User: What surface does this nanobody cover on its target, a toxin from Alphaproteobacteria?

Target, possibly one domain: MPVKRTPQAEADLINIFLESAQRFGTKQAEIYAAKLSACFELLETMPSMARERLEISPPVRVHFHGSHVIVYAVEGDDILLLRVLHERRDWERELQ

Starting nanobody: QLQLVESGGGLVQAGGSMRLSCAASGTSIVLAMGWHRQAPGKQRELVARIISDTTTYDDSVKGRFTISRDNTKNTVYLQMNSLKVEDTAVYYCAAAGIPRGGGFPLKLYWGQGTQVTVSS

This is the structural model for those sequences.
């Protein structure tokens, strides 16, 4: 099953894919999308591998992968993707 | 997989209107659809894109072109008004989708293109 995600996270992922395809070509965009998907599967098996950021309300967990920051919450035994943002953005401010 | 079939192109006088359609069929779930165009000797460029309910337009077509989507048919439309000679190009439908029942690796699909020619 696809990883659970908010509408915002879904839009983030679609935009990442389309931007990558435009800049680096479709093949590279598909490779990176597959790597992100594998990363989401890893997070599902080890939801607490990233520390909880209590300074953000509500608290979130943040995992870095490639040039992106994966923002997620733990829901029972699963995760919920909240955002996937570029590492050079002021993502901490966008989460406040 | 997806197959994309464009229709609606042809010859039109400057100032006129034309509507393009693109139907997506196949086993993939369609997450985004859009239109690109390529004039002779130029690179293919984005014209308009729709992701969920969010639309994006190239500055050269804002206010003249409208993209819309019928999710029950997986069909995207491009309404082109106030056409100019510089809109002459091959218009390509594009779609981003995921495999049915699959993970999240997106794939990008292209149609074969439809010619739009705007005469002065």
């Amino acid at each position: 099953m696809p990883v659970k995600r908010t509408p915002q996270a879904e839009a983030d992922l679609i935009n990442i894919f389309l931007e990558s395809a435009q800049r680096f070509g479709t093949k590279q965009a598909e490779i990176y999308a597959a790597k992100l998907s594998a990363c989401f599967e890893l997070l599902e098996t080890m939801p607490s591998m990233a520390r909880e950021r209590l300074e953000i309300s509500p608290p979130v967990r943040v995992h870095f992968h490639g040039s992106h920051v994966i923002v997620y919450a733990v829901e029972g035994d699963d995760i919920l993707l909240l955002r996937v943002l570029h590492e050079r953005r002021d993502w901490e401010r966008e989460l406040q | 997989q997806l197959q994309l079939v464009e229709s609606g192109g042809g010859l039109v006088q400057a100032g006129g209107s034309m509507r393009l359609s693109c139907a997506a069929s196949g086993t993939s779930i369609v997450l985004a659809m859009g239109w690109h165009r390529q004039a002779p000797g130029k690179q293919r460029e984005l014209v308009a894109r729709i992701i969920s309910d969010t639309t994006t337009y190239d500055d050269s077509v804002k206010g003249r072109f409208t993209i819309s989507r019928d999710n029950t048919k997986n069909t995207v439309y491009l309404q082109m008004n106030s056409l100019k000679v510089e809109d002459t190009a091959v218009y390509y439908c594009a779609a981003a989708g995921i495999p049915r029942g699959g993970g999240f690796p997106l794939k990008l699909y292209w149609g074969q293109g439809t010619q739009v020619t705007v005469s002065s």

Reply: It covers a mostly helical surface, including the target's hydrophobic Leu13, Ile14, Phe17 and Leu18 and a stretch from Thr26 to Ser37. Numbering is sequential along each chain, not an antibody scheme. Every structure and effect here is computed, not measured.

User: Is this binder improved by p.Lys107Ser with p.Leu108Asp?

Reply: In its CDR3 loop, Lys107 touches target Glu30, while Leu108 touches Phe17 and Thr26 and makes a backbone hydrogen bond to Glu30. Predicted binding worsens, so the start remains the running best. No reliable pose emerges; aspartate may be poorly tolerated beside Phe17 and acidic Glu30.

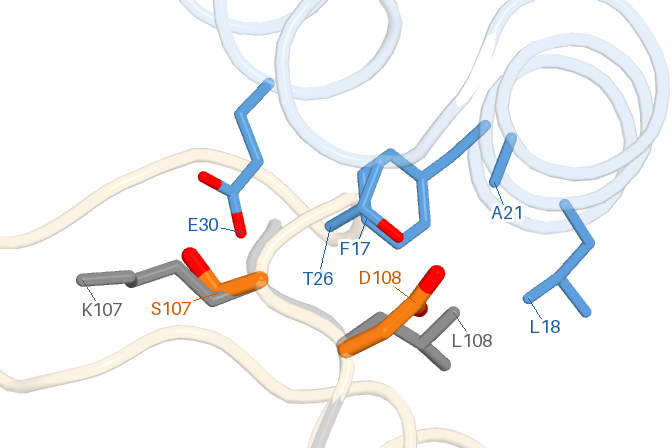
Replacements p.Lys107Ser and p.Leu108Asp are overlaid on the earlier pose, old side chains gray, new ones orange, and target residues including Phe17 and Glu30 blue. Throughout, dashed lines are the polar contacts of just the one model drawn; only those that persist from model to model count as bonds in the text.

User: Are p.Leu31Ile, p.Arg49Thr and p.Leu108Gln expected to make it stickier?

Reply: Leu31 in CDR1 meets target Ile14, Arg49 in CDR2 meets Leu18, and Leu108 meets Phe17. This mutant is predicted to be less sticky. Its placement is uncertain, perhaps because it offers less nonpolar surface.

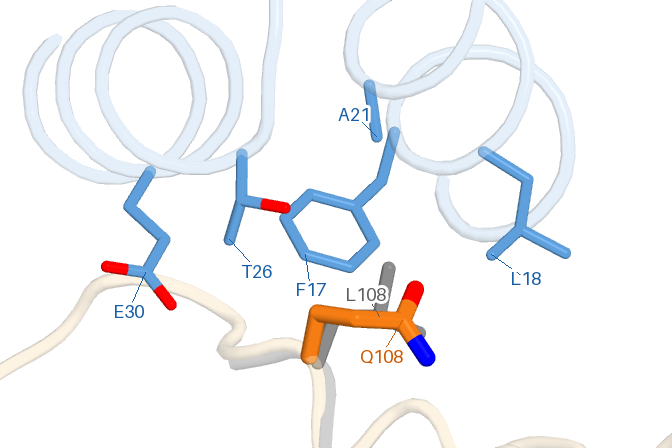
Replacement p.Leu108Gln is overlaid on the earlier pose near target Phe17 and Thr26.

User: Is the p.Arg49Lys, p.Leu106Val mutant predicted to bind less well than the running best?

Reply: Arg49 rests on target Leu18, and CDR3's Leu106 on Phe17. Yes, weaker binding is expected. No clear pose forms; both replacements preserve the chemistry, so reach may matter.

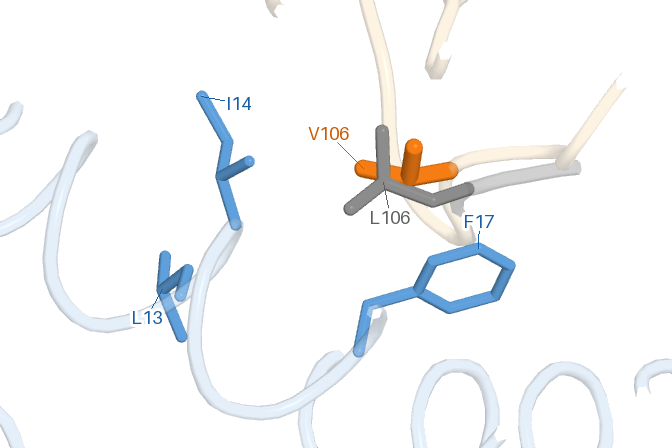
Replacement p.Leu106Val appears with target Leu13, Ile14 and Phe17.

User: Do p.Ala96Tyr, p.Phe104Trp and p.Leu106Val improve the binder?

Reply: In CDR3, Ala96 and Leu106 contact target Phe17, while Phe104 contacts Leu13 and makes a backbone hydrogen bond to Ser37. Modelled binding worsens. Without a dependable pose, crowding by the larger rings is only a guess.

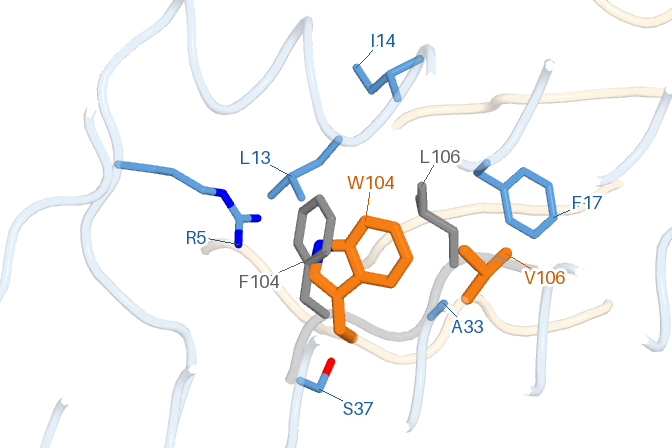
Replacements p.Phe104Trp and p.Leu106Val appear with target Leu13, Phe17 and Ser37.

User: Are p.Pro105Ile and p.Leu108Asp expected to make it stickier?

Reply: CDR3's Pro105 lies against target Ala33 and Ala34, and Leu108 against Phe17 and Thr26. No, it is predicted to be less sticky. The pose is unresolved, and a charge near Phe17 is again a suspect.

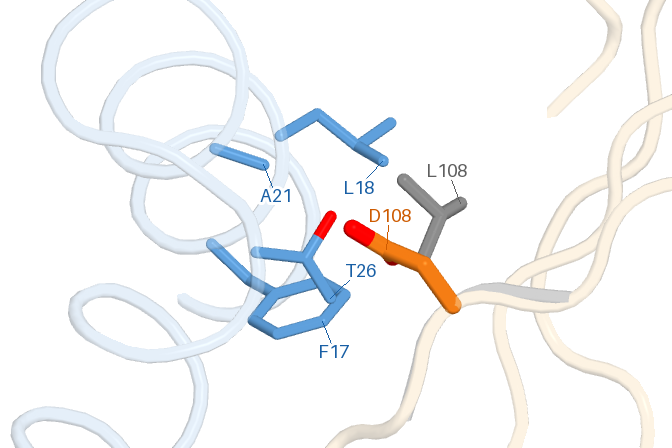
Replacement p.Leu108Asp is overlaid on the earlier pose near target Phe17 and Leu18.

User: Would a mutant with p.Pro105Asp, p.Lys107Phe and p.Leu108Gln be expected to bind less well?

Reply: The original residues cover target Ala33, Ala34, Glu30, Phe17 and Thr26. Yes, the prediction is weaker binding. No convincing pose appears; polar side chains at binder positions 105 and 108 may suit their largely nonpolar partners poorly.

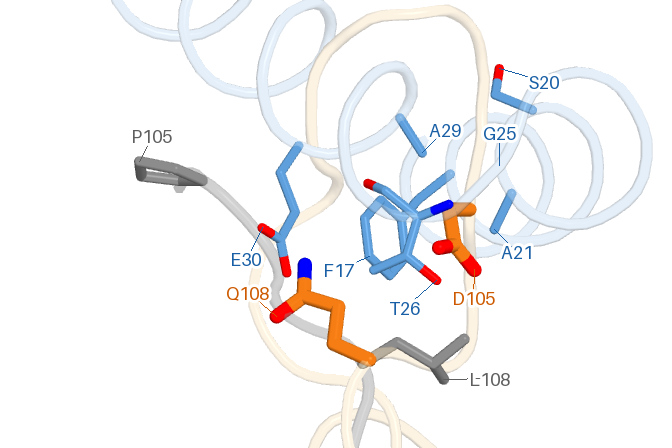
Replacements p.Pro105Asp and p.Leu108Gln are overlaid on the earlier pose with target Phe17, Thr26 and Glu30.

User: Is the binder improved by p.Leu106Ile with p.Leu108Ile?

Reply: Both leucines lean on target Phe17. It appears not; computed binding worsens. Placement is unreliable although both sites stay hydrophobic, suggesting that side-chain shape matters too.

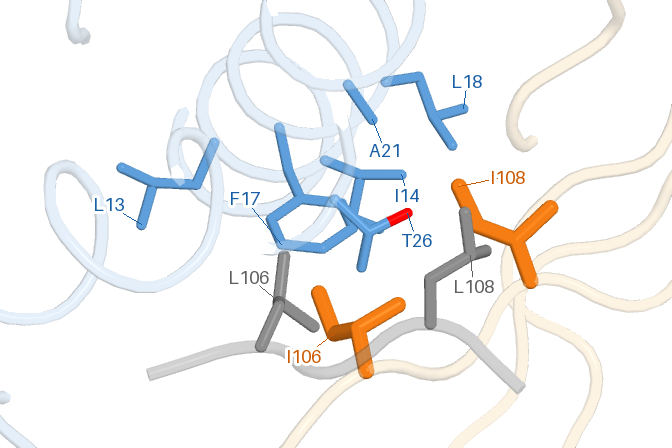
Replacements p.Leu106Ile and p.Leu108Ile appear with target Ile14, Phe17 and Thr26.

User: Are p.Leu31Met, p.Phe104Gln and p.Leu108Tyr expected to add stickiness?

Reply: Leu31 touches target Ile14, Phe104 touches Leu13 and Ser37, and Leu108 touches Phe17, Thr26 and Glu30. Predicted binding is about unchanged, so the start stays the running best. Met31 adds target Glu10, and binder Tyr108 and Ile51 both reach Leu18, but Gln104 has no lasting contact. Gains and losses may cancel.

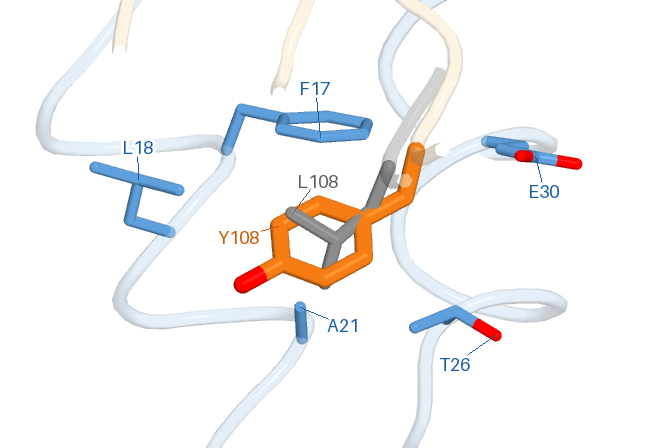
Replacement p.Leu108Tyr appears with target Phe17, Leu18 and Thr26.

User: Is the p.Arg49Ile, p.Phe104Gln mutant predicted to bind less well?

Reply: Arg49 covers target Leu18, and Phe104 covers Leu13. Yes, it is expected to bind less well. No trustworthy pose results; glutamine may again sacrifice packing, this time without compensation.

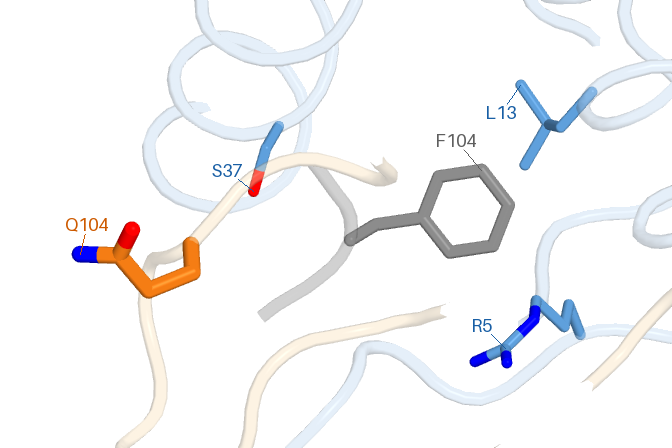
Replacement p.Phe104Gln is overlaid on the earlier pose near target Arg5, Leu13 and Ser37.

User: Do p.Ile51Phe and p.Ala96Met improve the binder?

Reply: CDR2's Ile51 sits against target Ile14, and Ala96 against Phe17. It appears not; predicted binding worsens. The new contacts are uncertain, but binder position 96 may lack room for methionine.

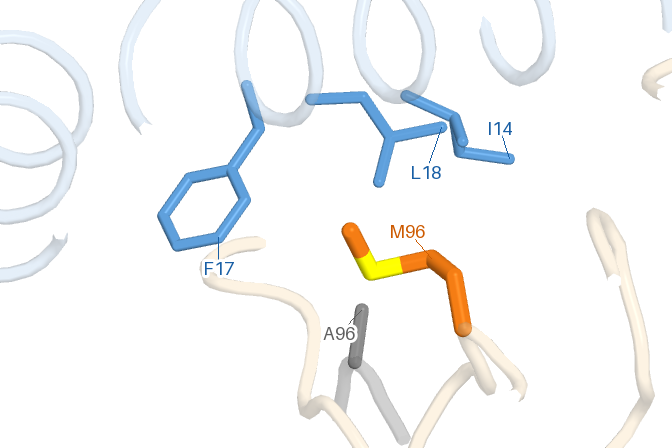
Replacement p.Ala96Met appears with target Ile14, Phe17 and Leu18.

User: Are p.Ile51Tyr, p.Phe104Leu and p.Leu108Trp expected to make it stickier?

Reply: Ile51 meets target Ile14, Phe104 meets Leu13 and Ser37, and Leu108 meets Phe17, Thr26 and Glu30. Yes, this mutant is predicted to be far stickier and becomes the running best.

Tyr51 adds target Leu18. Leu104 loses the Ser37 bond but adds Arg5 and Phe40, and Trp108 extends its packing to Leu18, Ala21 and Glu30. Elsewhere, binder Ala32 reaches Leu18, binder Trp110 reaches Thr26, and binder Gly102 makes a backbone hydrogen bond to Arg5. Fuller burial of the hydrophobic surface probably helps, though no single replacement can be credited.

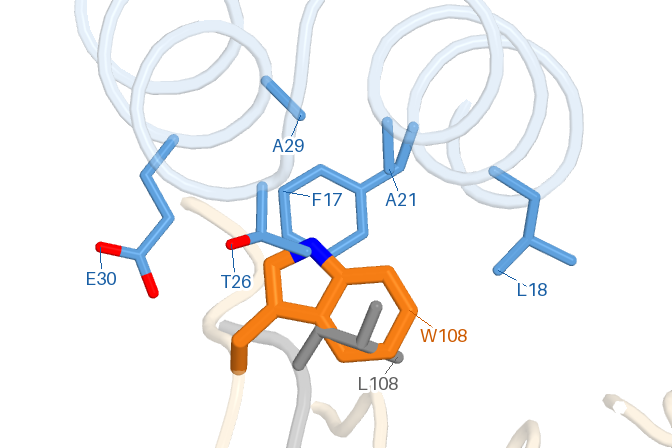
Replacement p.Leu108Trp appears with target Phe17, Leu18, Ala21 and Thr26.

User: With p.Pro105His and p.Lys107Arg added, would it be expected to bind less well?

Reply: Pro105 now contacts target Ala33, Ala34 and Ser37, while Lys107 only grazes Phe17 and Glu30. No, better binding is predicted, and both replacements carry forward. Their partners are unchanged; binder Leu104 gains a backbone hydrogen bond to Ser37, while Gly102 loses its bond to Arg5. These contacts do not clearly explain the gain.

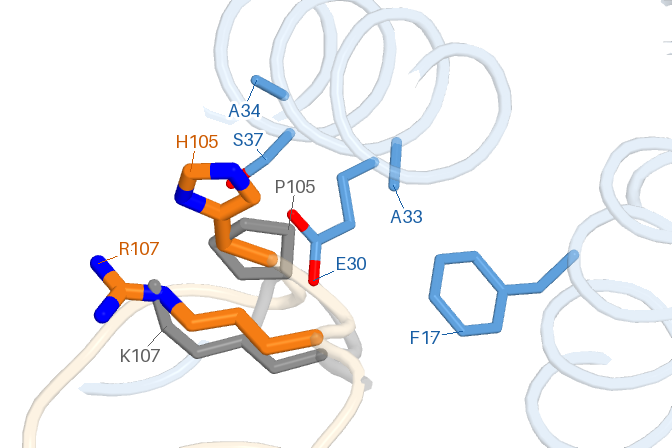
Replacements p.Pro105His and p.Lys107Arg appear with target Glu30, Ala33, Ala34 and Ser37.

User: Is this binder improved by p.His105Arg with p.Arg107Ser?

Reply: His105 rests on target Ala33, Ala34 and Ser37, and Arg107 brushes Phe17 and Glu30. Predicted binding worsens sharply, so neither replacement is kept. No reliable pose remains; arginine may fit poorly against the alanines, or losing positive charge near Glu30 may hurt.

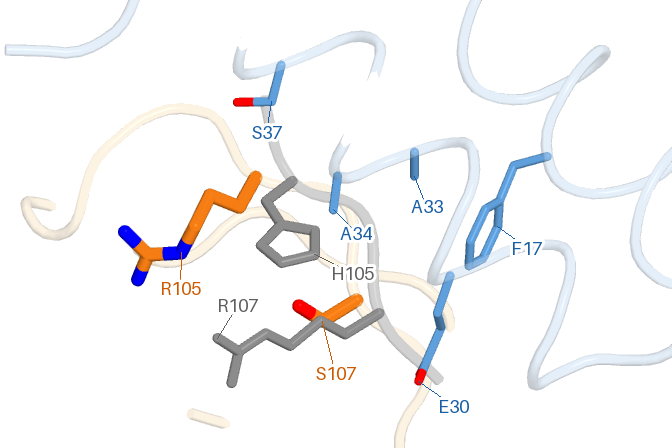
Replacements p.His105Arg and p.Arg107Ser are overlaid on the earlier pose near target Glu30, Ala33 and Ala34.

User: Are p.Ser28Gly and p.Ile98Leu expected to make it stickier?

Reply: CDR1's Ser28 has no consistent target contact, and CDR3's Ile98 just skims target Arg5 and Glu10. Yes, the mutant is modelled as stickier and becomes the running best. Neither new residue adds contacts, but binder Trp108 gains a hydrogen bond to the Thr26 backbone, while Leu104 loses its Ser37 bond. The benefit may be indirect, through loop shape.

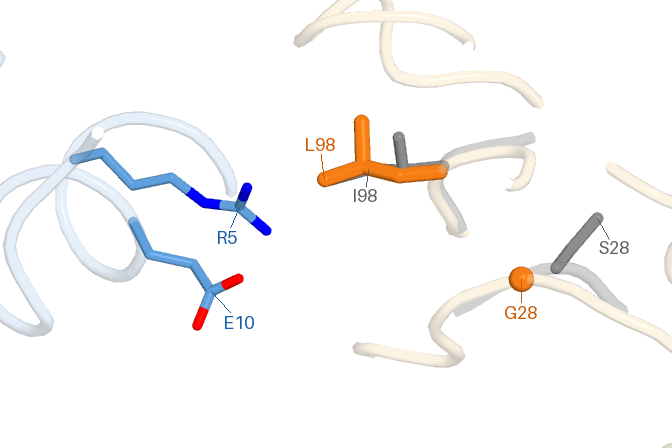
Replacements p.Ser28Gly and p.Ile98Leu appear with target Arg5 and Glu10.

User: Would a mutant with p.Leu31Arg, p.Leu106Asn and p.Trp108Thr be expected to bind less well?

Reply: Leu31 covers target Glu10 and Ile14, Leu106 covers Leu13, Ile14 and Phe17, and Trp108 spans Phe17, Leu18, Ala21, Thr26 and Glu30. Yes, far weaker binding is predicted, and the running best stands. The pose is unresolved, plausibly because so much hydrophobic packing is removed.

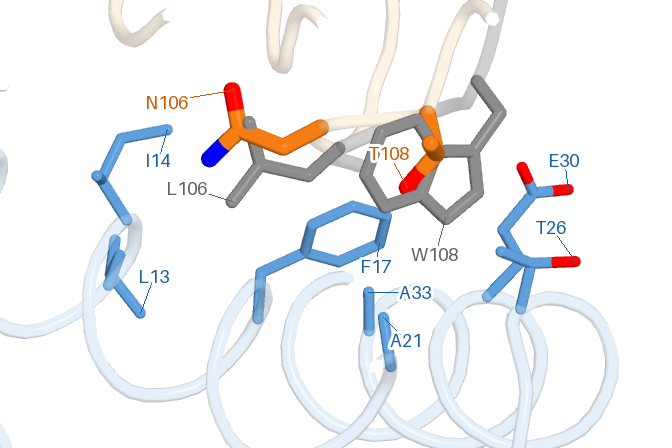
Replacements p.Leu106Asn and p.Trp108Thr appear with target Leu13, Phe17 and Thr26.

User: Do p.Arg49Trp, p.Ala96Tyr and p.Arg107Asn improve the binder?

Reply: Arg49 touches target Leu18, Ala96 touches Phe17, and Arg107 grazes Phe17 and Glu30. Computed binding is far worse, so none is kept. The pose shifts: Trp49 meets Phe17 and Leu18, Tyr96 moves to Ile14, and Asn107 has no stable partner. Binder His36 and Arg44 hydrogen-bond to target Thr26, but binder Leu31 loses Ile14, and Ala32 and Tyr51 lose Leu18. The added bulk may displace the nanobody.

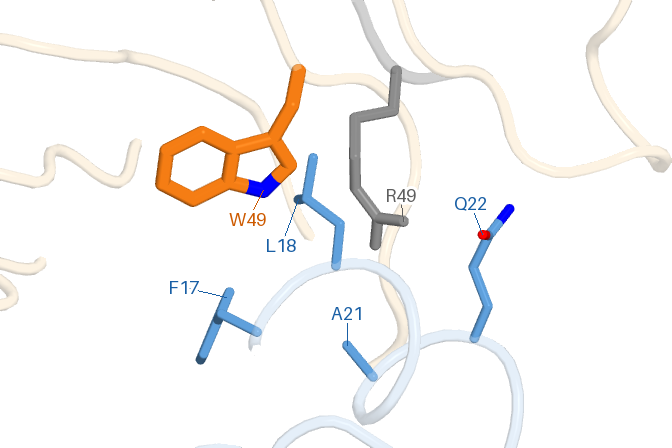
Replacement p.Arg49Trp appears with target Phe17, Leu18, Ala21 and Gln22.

User: Which design is best overall, and what does this target want?

Reply: The best carries p.Ser28Gly, p.Ile51Tyr, p.Ile98Leu, p.Phe104Leu, p.Pro105His, p.Lys107Arg and p.Leu108Trp. It is predicted to bind far better than the start, with a confidently modelled interface.

Its sequence: QLQLVESGGGLVQAGGSMRLSCAASGTGIVLAMGWHRQAPGKQRELVARIYSDTTTYDDSVKGRFTISRDNTKNTVYLQMNSLKVEDTAVYYCAAAGLPRGGGLHLRWYWGQGTQVTVSS

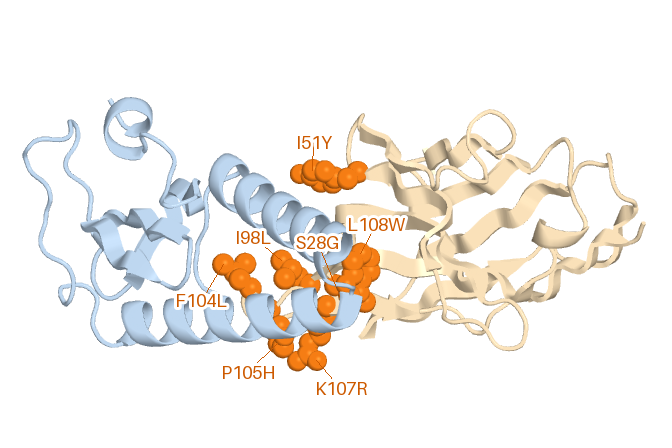
The whole complex shows the target pale blue, the binder pale orange, and side chains changed from the start as orange spheres.

The predictions favor broad hydrophobic cover of target Leu13, Ile14, Phe17 and Leu18. On the binder, that means a large aromatic at 108, preferably tryptophan, leucines at 31, 104 and 106, tyrosine at 51, small alanines at 32 and 96, and the long Arg49 side chain against Leu18. They also favor binder His105 over target Ala33 and Ala34, paired with Arg107, and Gly28 paired with Leu98.

They disfavor bulk at 96, branching near the backbone at 106, and smaller polar or acidic residues at 108. Because every mutant combines replacements, these preferences for individual positions remain inferences.